# Supplementary Note: Side-chain swaps in a nanobody against 7,8-dihydroneopterin aldolase

## The chemical problem

The target is 7,8-dihydroneopterin aldolase from Nocardioides zeae, an enzyme of folate biosynthesis. The site combines two kinds of surface: helices presenting small, mostly nonpolar side chains, and loops carrying acidic and basic groups close together. A binder must fill the shallow greasy part while pairing charges and satisfying polar groups around it. The structures and the outcomes below all come from computation, so experiments could show something different.

The binder is a nanobody of 119 residues. Numbers count along each chain as shown, not by an antibody scheme.

Target sequence: MTDELAVRGIECWAHHGVFPDERREGQRFVVDLVLGLDTAPAAASDDLHDTVDYGSLTMAVKAAVESDPVDLVETVVQRIADVVLLERRVEWVRVTLHKPDAPIPTTFTDVALTIERKRGPR

Starting nanobody: QVQLVESGGGLVQPGGSLRLSCAASGFPFILLLLYWVRQAPGKGPEWLSHMEGYAGYTKYTDSVKGRFTISRDNAKNTLYLQMNSLKPDDTAVYYCVARRLFKPGPLYWGQGTQVTVSS

Backbone model:
């Protein structure tokens, strides 16, 4: 059992997708994160170095989504998980990537992909 | 492309200190894997230290562990190397080196800054 830190609604503009208009124009992507961690060390020390710097983590996730366009949302969401897991205090991450303006010729609210990844063996 | 510019080198006496800076541009700084490498006259490159992404985890080679400290300031897009207790053997050209986090590809090298430790 782990404590959870959530960062929700990270707004990104990026050019992922297989269609030419997606690559040229870009579209909005939104990221929700839930991080599994142990908060006890930071609570005991009150020292920023003993916790996850969620400010820097958020900016890294935003930069990762907005850089280096790829074809598939599966690639983007795995990239996000990889970035989050560079923070060694994070034991696992749940990532939801929203693509609400996906070029689907019908009315809909959202397209979202959720993955969960845990820190692998050393 | 990633551009790296080192500064802060110079002449210093044994036991002295210097702080090297490396300014990065051309790619989001927080997504760079960053290294300090030095090359002394007549020797091959020695990989001194690196810093993994935004999380700040560091590694050092044994020859500088305890004396050198790598750090980064993400707001200034700058990597630092604090060098204390300098020895003549630390005389070298010091390079900042970067790799992009998501993409196998080339290493990006700065032009280097000379550090000379002598009486």
């Amino acid at each position: 059992m782990t404590d959870e830190l959530a960062v929700r609604g990270i707004e990104c503009w990026a050019h992922h997708g297989v269609f030419p208009d997606e690559r040229r124009e870009g579209q909005r992507f939104v990221v929700d994160l839930v991080l599994g961690l142990d908060t006890a060390p930071a609570a005991a020390s009150d020292d920023l170095h003993d916790t996850v710097d969620y400010g820097s983590l958020t900016m890294a996730v935003k930069a990762a989504v907005e850089s280096d366009p790829v074809d598939l949302v599966e690639t983007v969401v795995q990239r996000i998980a990889d970035v989050v897991l560079l923070e060694r205090r994070v034991e696992w991450v749940r990532v939801t990537l929203h693509k609400p303006d996906a070029p689907i010729p019908t009315t809909f609210t959202d397209v979202a992909l959720t993955i969960e990844r845990k820190r692998g063996p050393r | 492309q990633v551009q790296l510019v080192e500064s802060g080198g110079g002449l210093v006496q044994p036991g002295g200190s210097l702080r090297l800076s490396c300014a990065a541009s051309g790619f989001p700084f927080i997504l760079l894997l960053l290294y300090w490498v030095r090359q002394a006259p007549g020797k091959g490159p020695e990989w001194l230290s690196h810093m993994e992404g935004y999380a700040g985890y560091t590694k050092y080679t044994d020859s500088v562990k305890g004396r050198f400290t790598i750090s980064r300031d993400n707001a200034k897009n700058t990597l630092y190397l604090q060098m204390n207790s300098l020895k003549p053997d630390d005389t070298a050209v010091y390079y900042c080196v970067a790799r992009r986090l998501f993409k196998p590809g080339p290493l990006y090298w700065g032009q280097g800054t000379q550090v000379t430790v002598s009486s």

In the starting model, CDR1 lay on the helix around the target's A60 and A63, CDR2 reached from S56 to R88, and CDR3 met D68, R79, V83 and L86. Each step below was compared with the reference, the best design up to that point.

## L to Y at position 101 and F to V at position 102

Both residues sit in CDR3. In the starting design, L101 touched the target's L86, while F102 lay against A64, R79 and V83. The double swap was predicted to improve binding and became the reference. Y101 now hydrogen-bonded to D68 and touched R79, and V102 took over the contact with L86. A likely reason is that tyrosine suits the polar, charged edge better than leucine did, though the pair was not separated here.

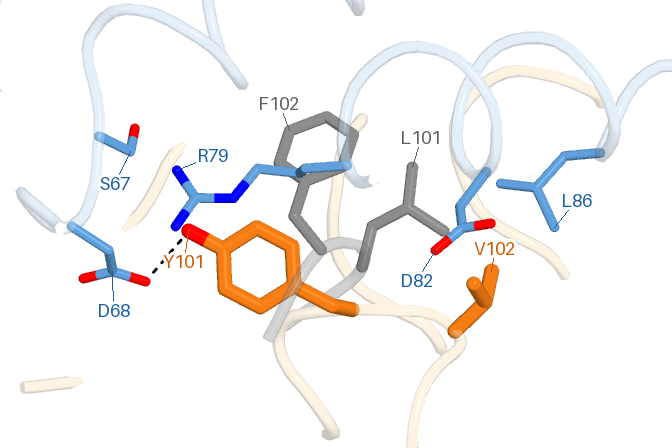
Binder swaps L101Y and F102V near target S67, D68, R79, D82 and L86, with old side chains gray, new ones orange and target residues blue. Here and below, any dashes link polar atoms that lie close in one sampled model; the description keeps to bonds found in a majority of the models.

## I to V at position 30

In the reference, I30 of CDR1 touched M59 and A60 on a target helix. Replacing it with valine was inferior by the score, so I30 stayed. V30 kept A60 but lost M59, as might be expected of a shorter nonpolar side chain. Y101 also lost its contacts with D68 in this model, so the cost may not have been purely local.

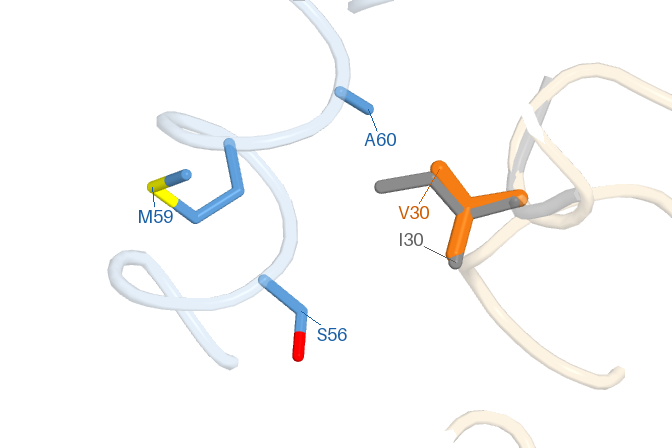
Binder swap I30V near target S56, M59 and A60.

## Y to M at position 101

Y101 of CDR3 hydrogen-bonded to the target's D68 and also lay against R79. Methionine in its place was predicted to impair binding, and the reference was unchanged. M101 turned to L86, while V102 gave up L86 for R79. Methionine's side chain cannot offer D68 the hydrogen bond that tyrosine's hydroxyl can, which probably contributed.

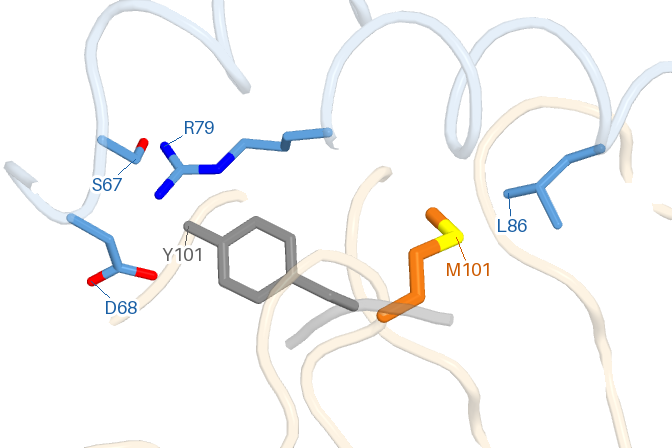
Binder swap Y101M near target S67, D68, R79 and L86.

## R to K at position 100

R100, also in CDR3, formed a salt bridge with D68 of the target. The swap to lysine was superior by the score, and K100 was carried forward in the new reference. Lysine made the same salt bridge. Both side chains are positively charged, so the listed contacts do not explain the gain; they show only that the charge pairing survived.

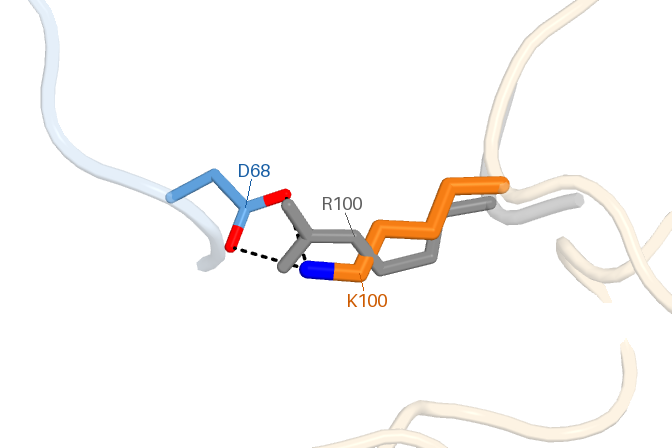
Binder swap R100K near target D68.

## Y to L at positions 54 and 57

These two CDR2 tyrosines made many of the loop's contacts. Y54 covered the target's S56, L57, A60, V83, L86 and E87 and hydrogen-bonded to the backbone of V83 and V84; Y57 hydrogen-bonded to E87 and to the backbone of R88. The double swap was predicted to impair binding severely, and both tyrosines were kept. Neither leucine was placed reliably. Leucine has no hydroxyl to hydrogen-bond with, a plausible cause, but the two losses cannot be told apart.

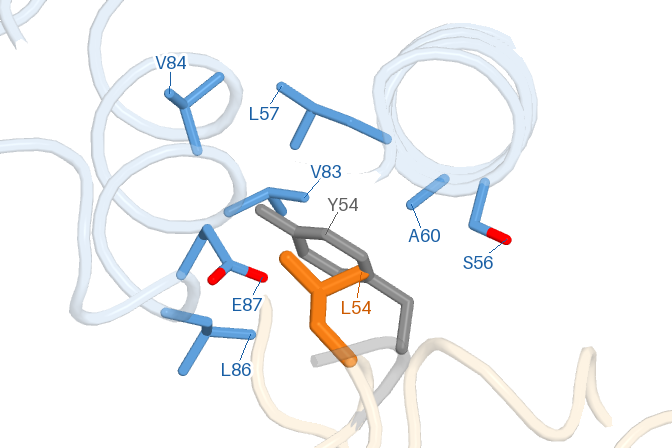
Binder swap Y54L near target S56, L57, A60, V83, V84, L86 and E87.

## Y to Q at position 54 and A to F at position 55

Y54 made the broad set of contacts just described, and its CDR2 neighbor A55 touched the target's L86 and E87. Together, glutamine and phenylalanine were far inferior by the score, and the reference stood. The model gave neither new side chain a dependable position. Glutamine can hydrogen-bond but lacks an aromatic ring, which may matter on this surface; the part played by the bulkier F55 is unknown.

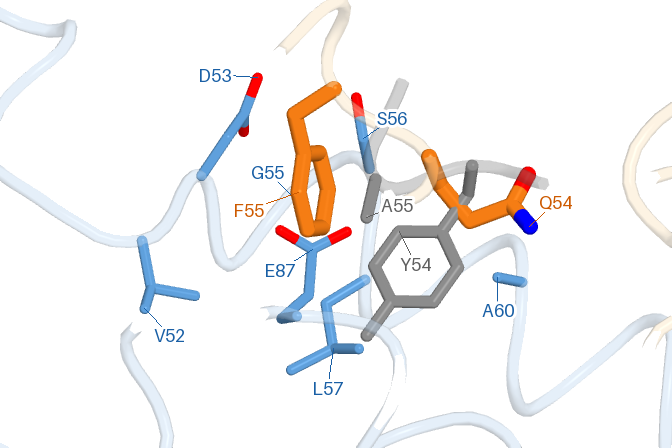
Binder swaps Y54Q and A55F near target V52, D53, G55, S56, L57, A60 and E87.

## V to L at position 102

V102 of CDR3 touched the target's L86. Leucine there was predicted to impair binding by a wide margin, so valine remained. L102 reached R79 and V83 instead, while F27, L33 and A55 lost contacts with S67, L86 and L86 respectively. The larger side chain seems to have fitted less well beside L86, with effects spreading beyond CDR3.

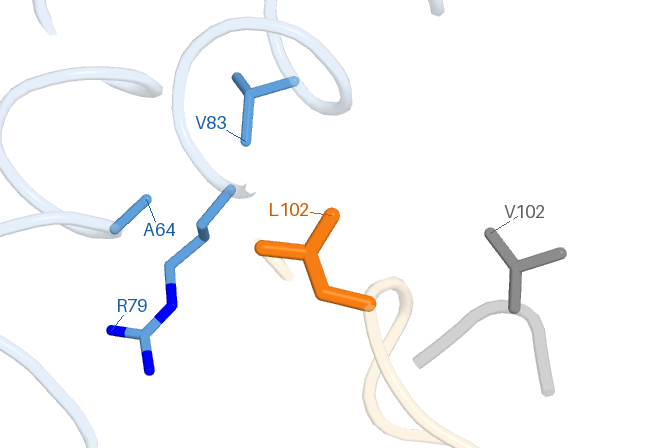
Binder swap V102L near target A64, R79 and V83.

## L to I at position 33 and Y to R at position 54

L33 in CDR1 touched the target's L86, and Y54 in CDR2 covered the patch from S56 to E87 while bonding to the backbone of V83 and V84. This pair of swaps proved far inferior by the score and was dropped. Neither replacement had a trustworthy placement. Putting a charged arginine where an aromatic ring had met nonpolar residues is a reasonable suspect, but the effect of I33 was not isolated.

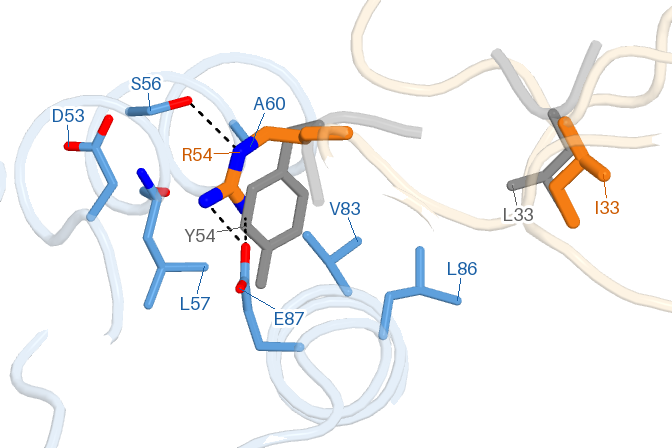
Binder swaps L33I and Y54R near target D53, S56, L57, A60, V83, L86 and E87.

## P to R at position 28 and L to N at position 33

Both positions are in CDR1: P28 touched the target's A63, and L33 touched L86. The combination was predicted to weaken binding greatly, leaving the reference in place. R28 still met A63 and added a salt bridge with E66, yet N33 held no steady contact. Polar asparagine is a poor match for nonpolar L86, which may have outweighed the new charge pair.

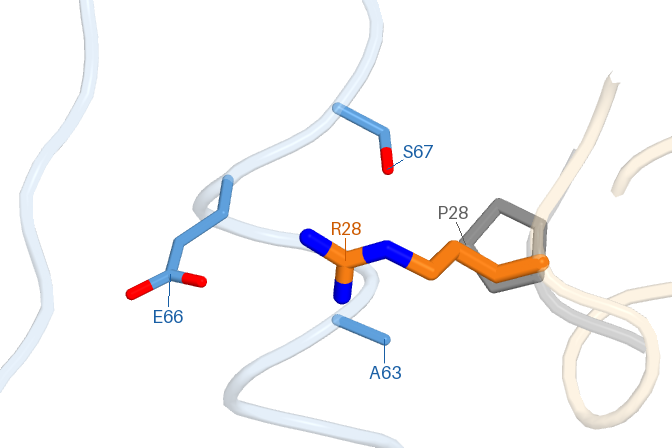
Binder swap P28R near target A63, E66 and S67.

## F to R at position 27 and Y to R at position 54

F27 of CDR1 touched the target's S67; Y54 of CDR2 held its wide patch and the backbone of V83 and V84. With arginine at both, the design was far inferior by the score, and neither change was kept. The model could not settle either arginine. Loss of the tyrosine's aromatic and hydrogen-bonding contacts is one likely factor, with the share due to R27 unresolved.

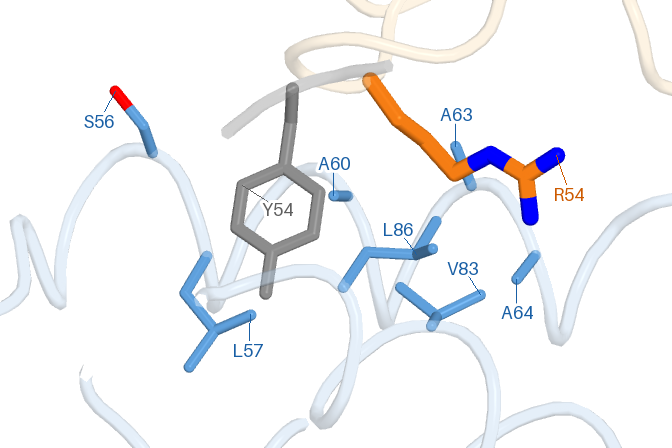
Binder swap Y54R near target S56, L57, A60, A63, A64, V83 and L86.

## Y to F at position 54

This swap kept the ring at position 54 and removed only its hydroxyl, which had hydrogen-bonded to the backbone of the target's V83 and V84. Binding was predicted to be strongly impaired, and Y54 stayed. F54 touched the same six residues as before, but the backbone hydrogen bonds were gone, which makes them the likeliest reason. Y101 also left D68 for L86, and L33 lost L86.

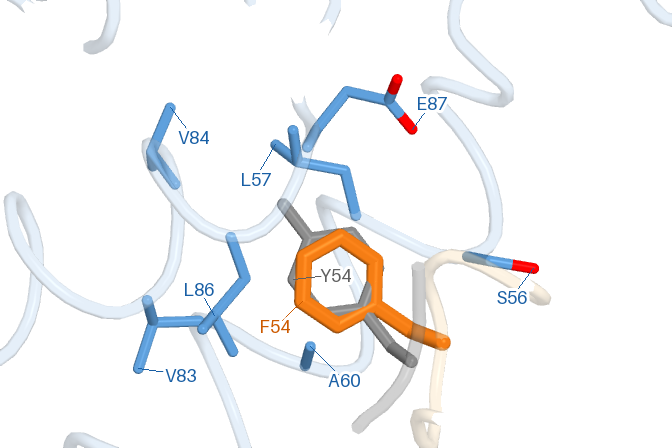
Binder swap Y54F near target S56, L57, A60, V83, V84, L86 and E87.

## L to Q at position 31

L31 of CDR1 sat against the target's A60, A63, A64 and V83. Glutamine was far inferior by the score, so the leucine was retained. The model assigned Q31 no reliable position. A polar side chain facing this wholly nonpolar group would be expected to fit poorly.

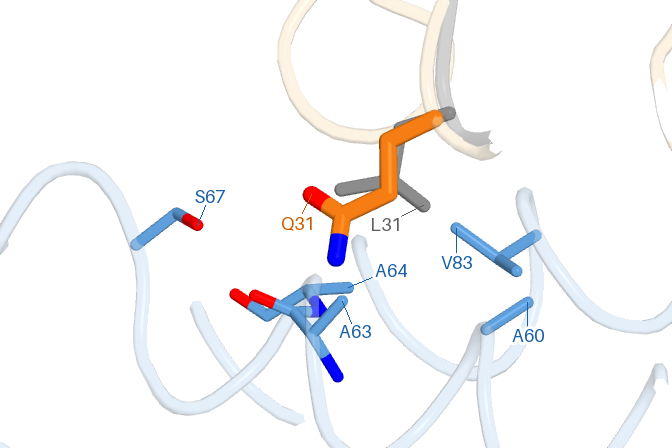
Binder swap L31Q near target A60, A63, A64, S67 and V83.

## Y to S at position 101 and V to A at position 102

In CDR3, Y101 hydrogen-bonded to the target's D68 and touched R79, while V102 met L86. Shrinking both was predicted to impair binding severely, and the reference held. S101 made only marginal contact with L86, and A102 moved to D82; F27, L33 and A55 lost contacts as well. The small side chains probably left too little surface in contact, though their effects cannot be divided.

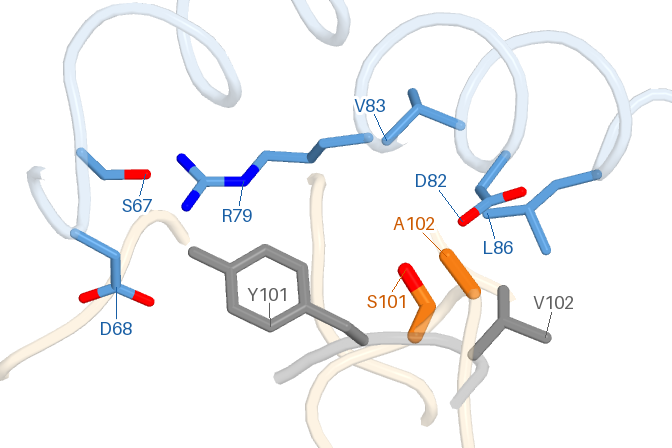
Binder swaps Y101S and V102A near target S67, D68, R79, D82, V83 and L86.

## E to H at position 52

E52 of CDR2 formed a salt bridge with R88 of the target. Histidine was far inferior by the score, and E52 was kept. H52 touched L86 instead, and Y57 lost its contacts with E87. Removing the negative charge opposite R88 is the simplest explanation.

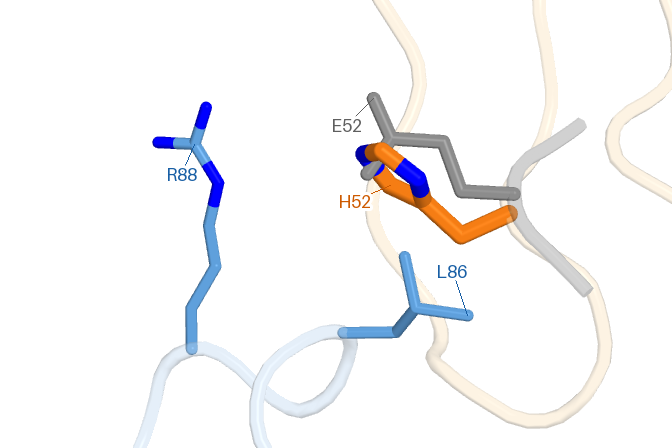
Binder swap E52H near target L86 and R88.

## L to P at position 31 and Y to L at position 101

L31 filled the nonpolar patch of A60, A63, A64 and V83 on the target, and Y101 hydrogen-bonded to D68 beside R79. Proline and leucine together were predicted to impair binding greatly, and neither was adopted. Both new side chains lacked a dependable placement. L101 could no longer hydrogen-bond to D68, but P31 may have contributed as much or more.

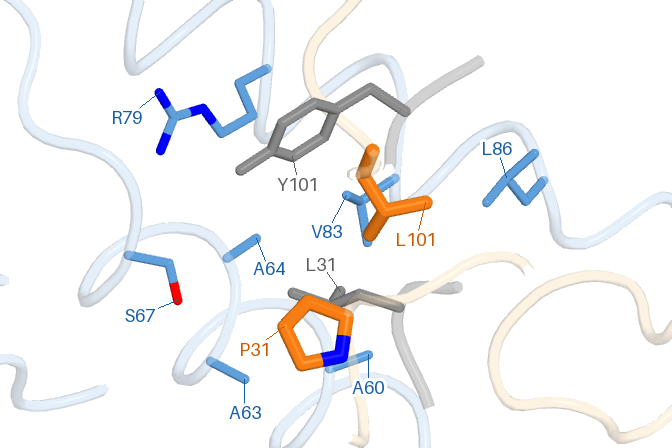
Binder swaps L31P and Y101L near target A60, A63, A64, S67, R79, V83 and L86.

## The overall best design

The best design carried K100, Y101 and V102 and was otherwise identical to the start. It was far superior to the start by the score, with moderate confidence in its predicted interface.

Best nanobody: QVQLVESGGGLVQPGGSLRLSCAASGFPFILLLLYWVRQAPGKGPEWLSHMEGYAGYTKYTDSVKGRFTISRDNAKNTLYLQMNSLKPDDTAVYYCVARKYVKPGPLYWGQGTQVTVSS

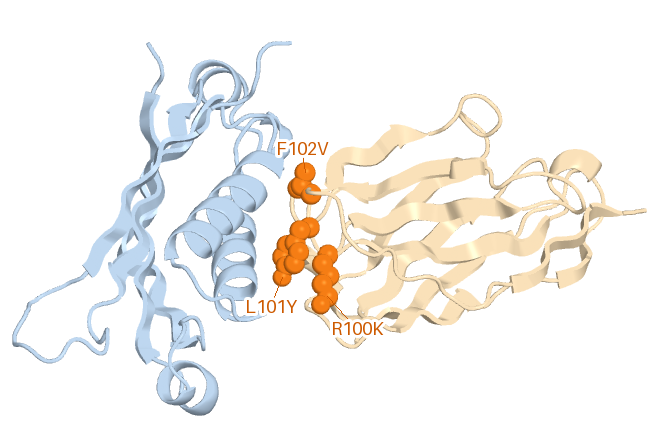
The whole complex, with the target pale blue, the binder pale orange and the side chains that differ from the start shown as orange spheres.

## What this target wants from a binder

The predictions favor a tyrosine at position 54, offering both a ring for the patch from S56 to E87 and a hydroxyl for the backbone of V83 and V84. Phenylalanine kept the first and lost the second; leucine, glutamine and arginine also fared badly, though always alongside another swap.

Position 31 favors leucine against the target's alanines and V83, and position 30 favors isoleucine over valine. Avoid polar glutamine at 31. Position 33 appears to want a nonpolar side chain facing L86, but it was changed only in pairs.

Charges should match: a negative side chain at 52 for R88, and a positive one at 100 for D68, with lysine preferred to arginine for reasons the contacts do not show.

At position 101, tyrosine is favored over methionine, consistent with its hydrogen bond to D68. At 102, valine is favored over the larger leucine; alanine and phenylalanine were tested only in combination with changes at 101. Y57 probably helps through E87 and R88, but its role was never isolated, and the same caution applies to positions 27, 28 and 55.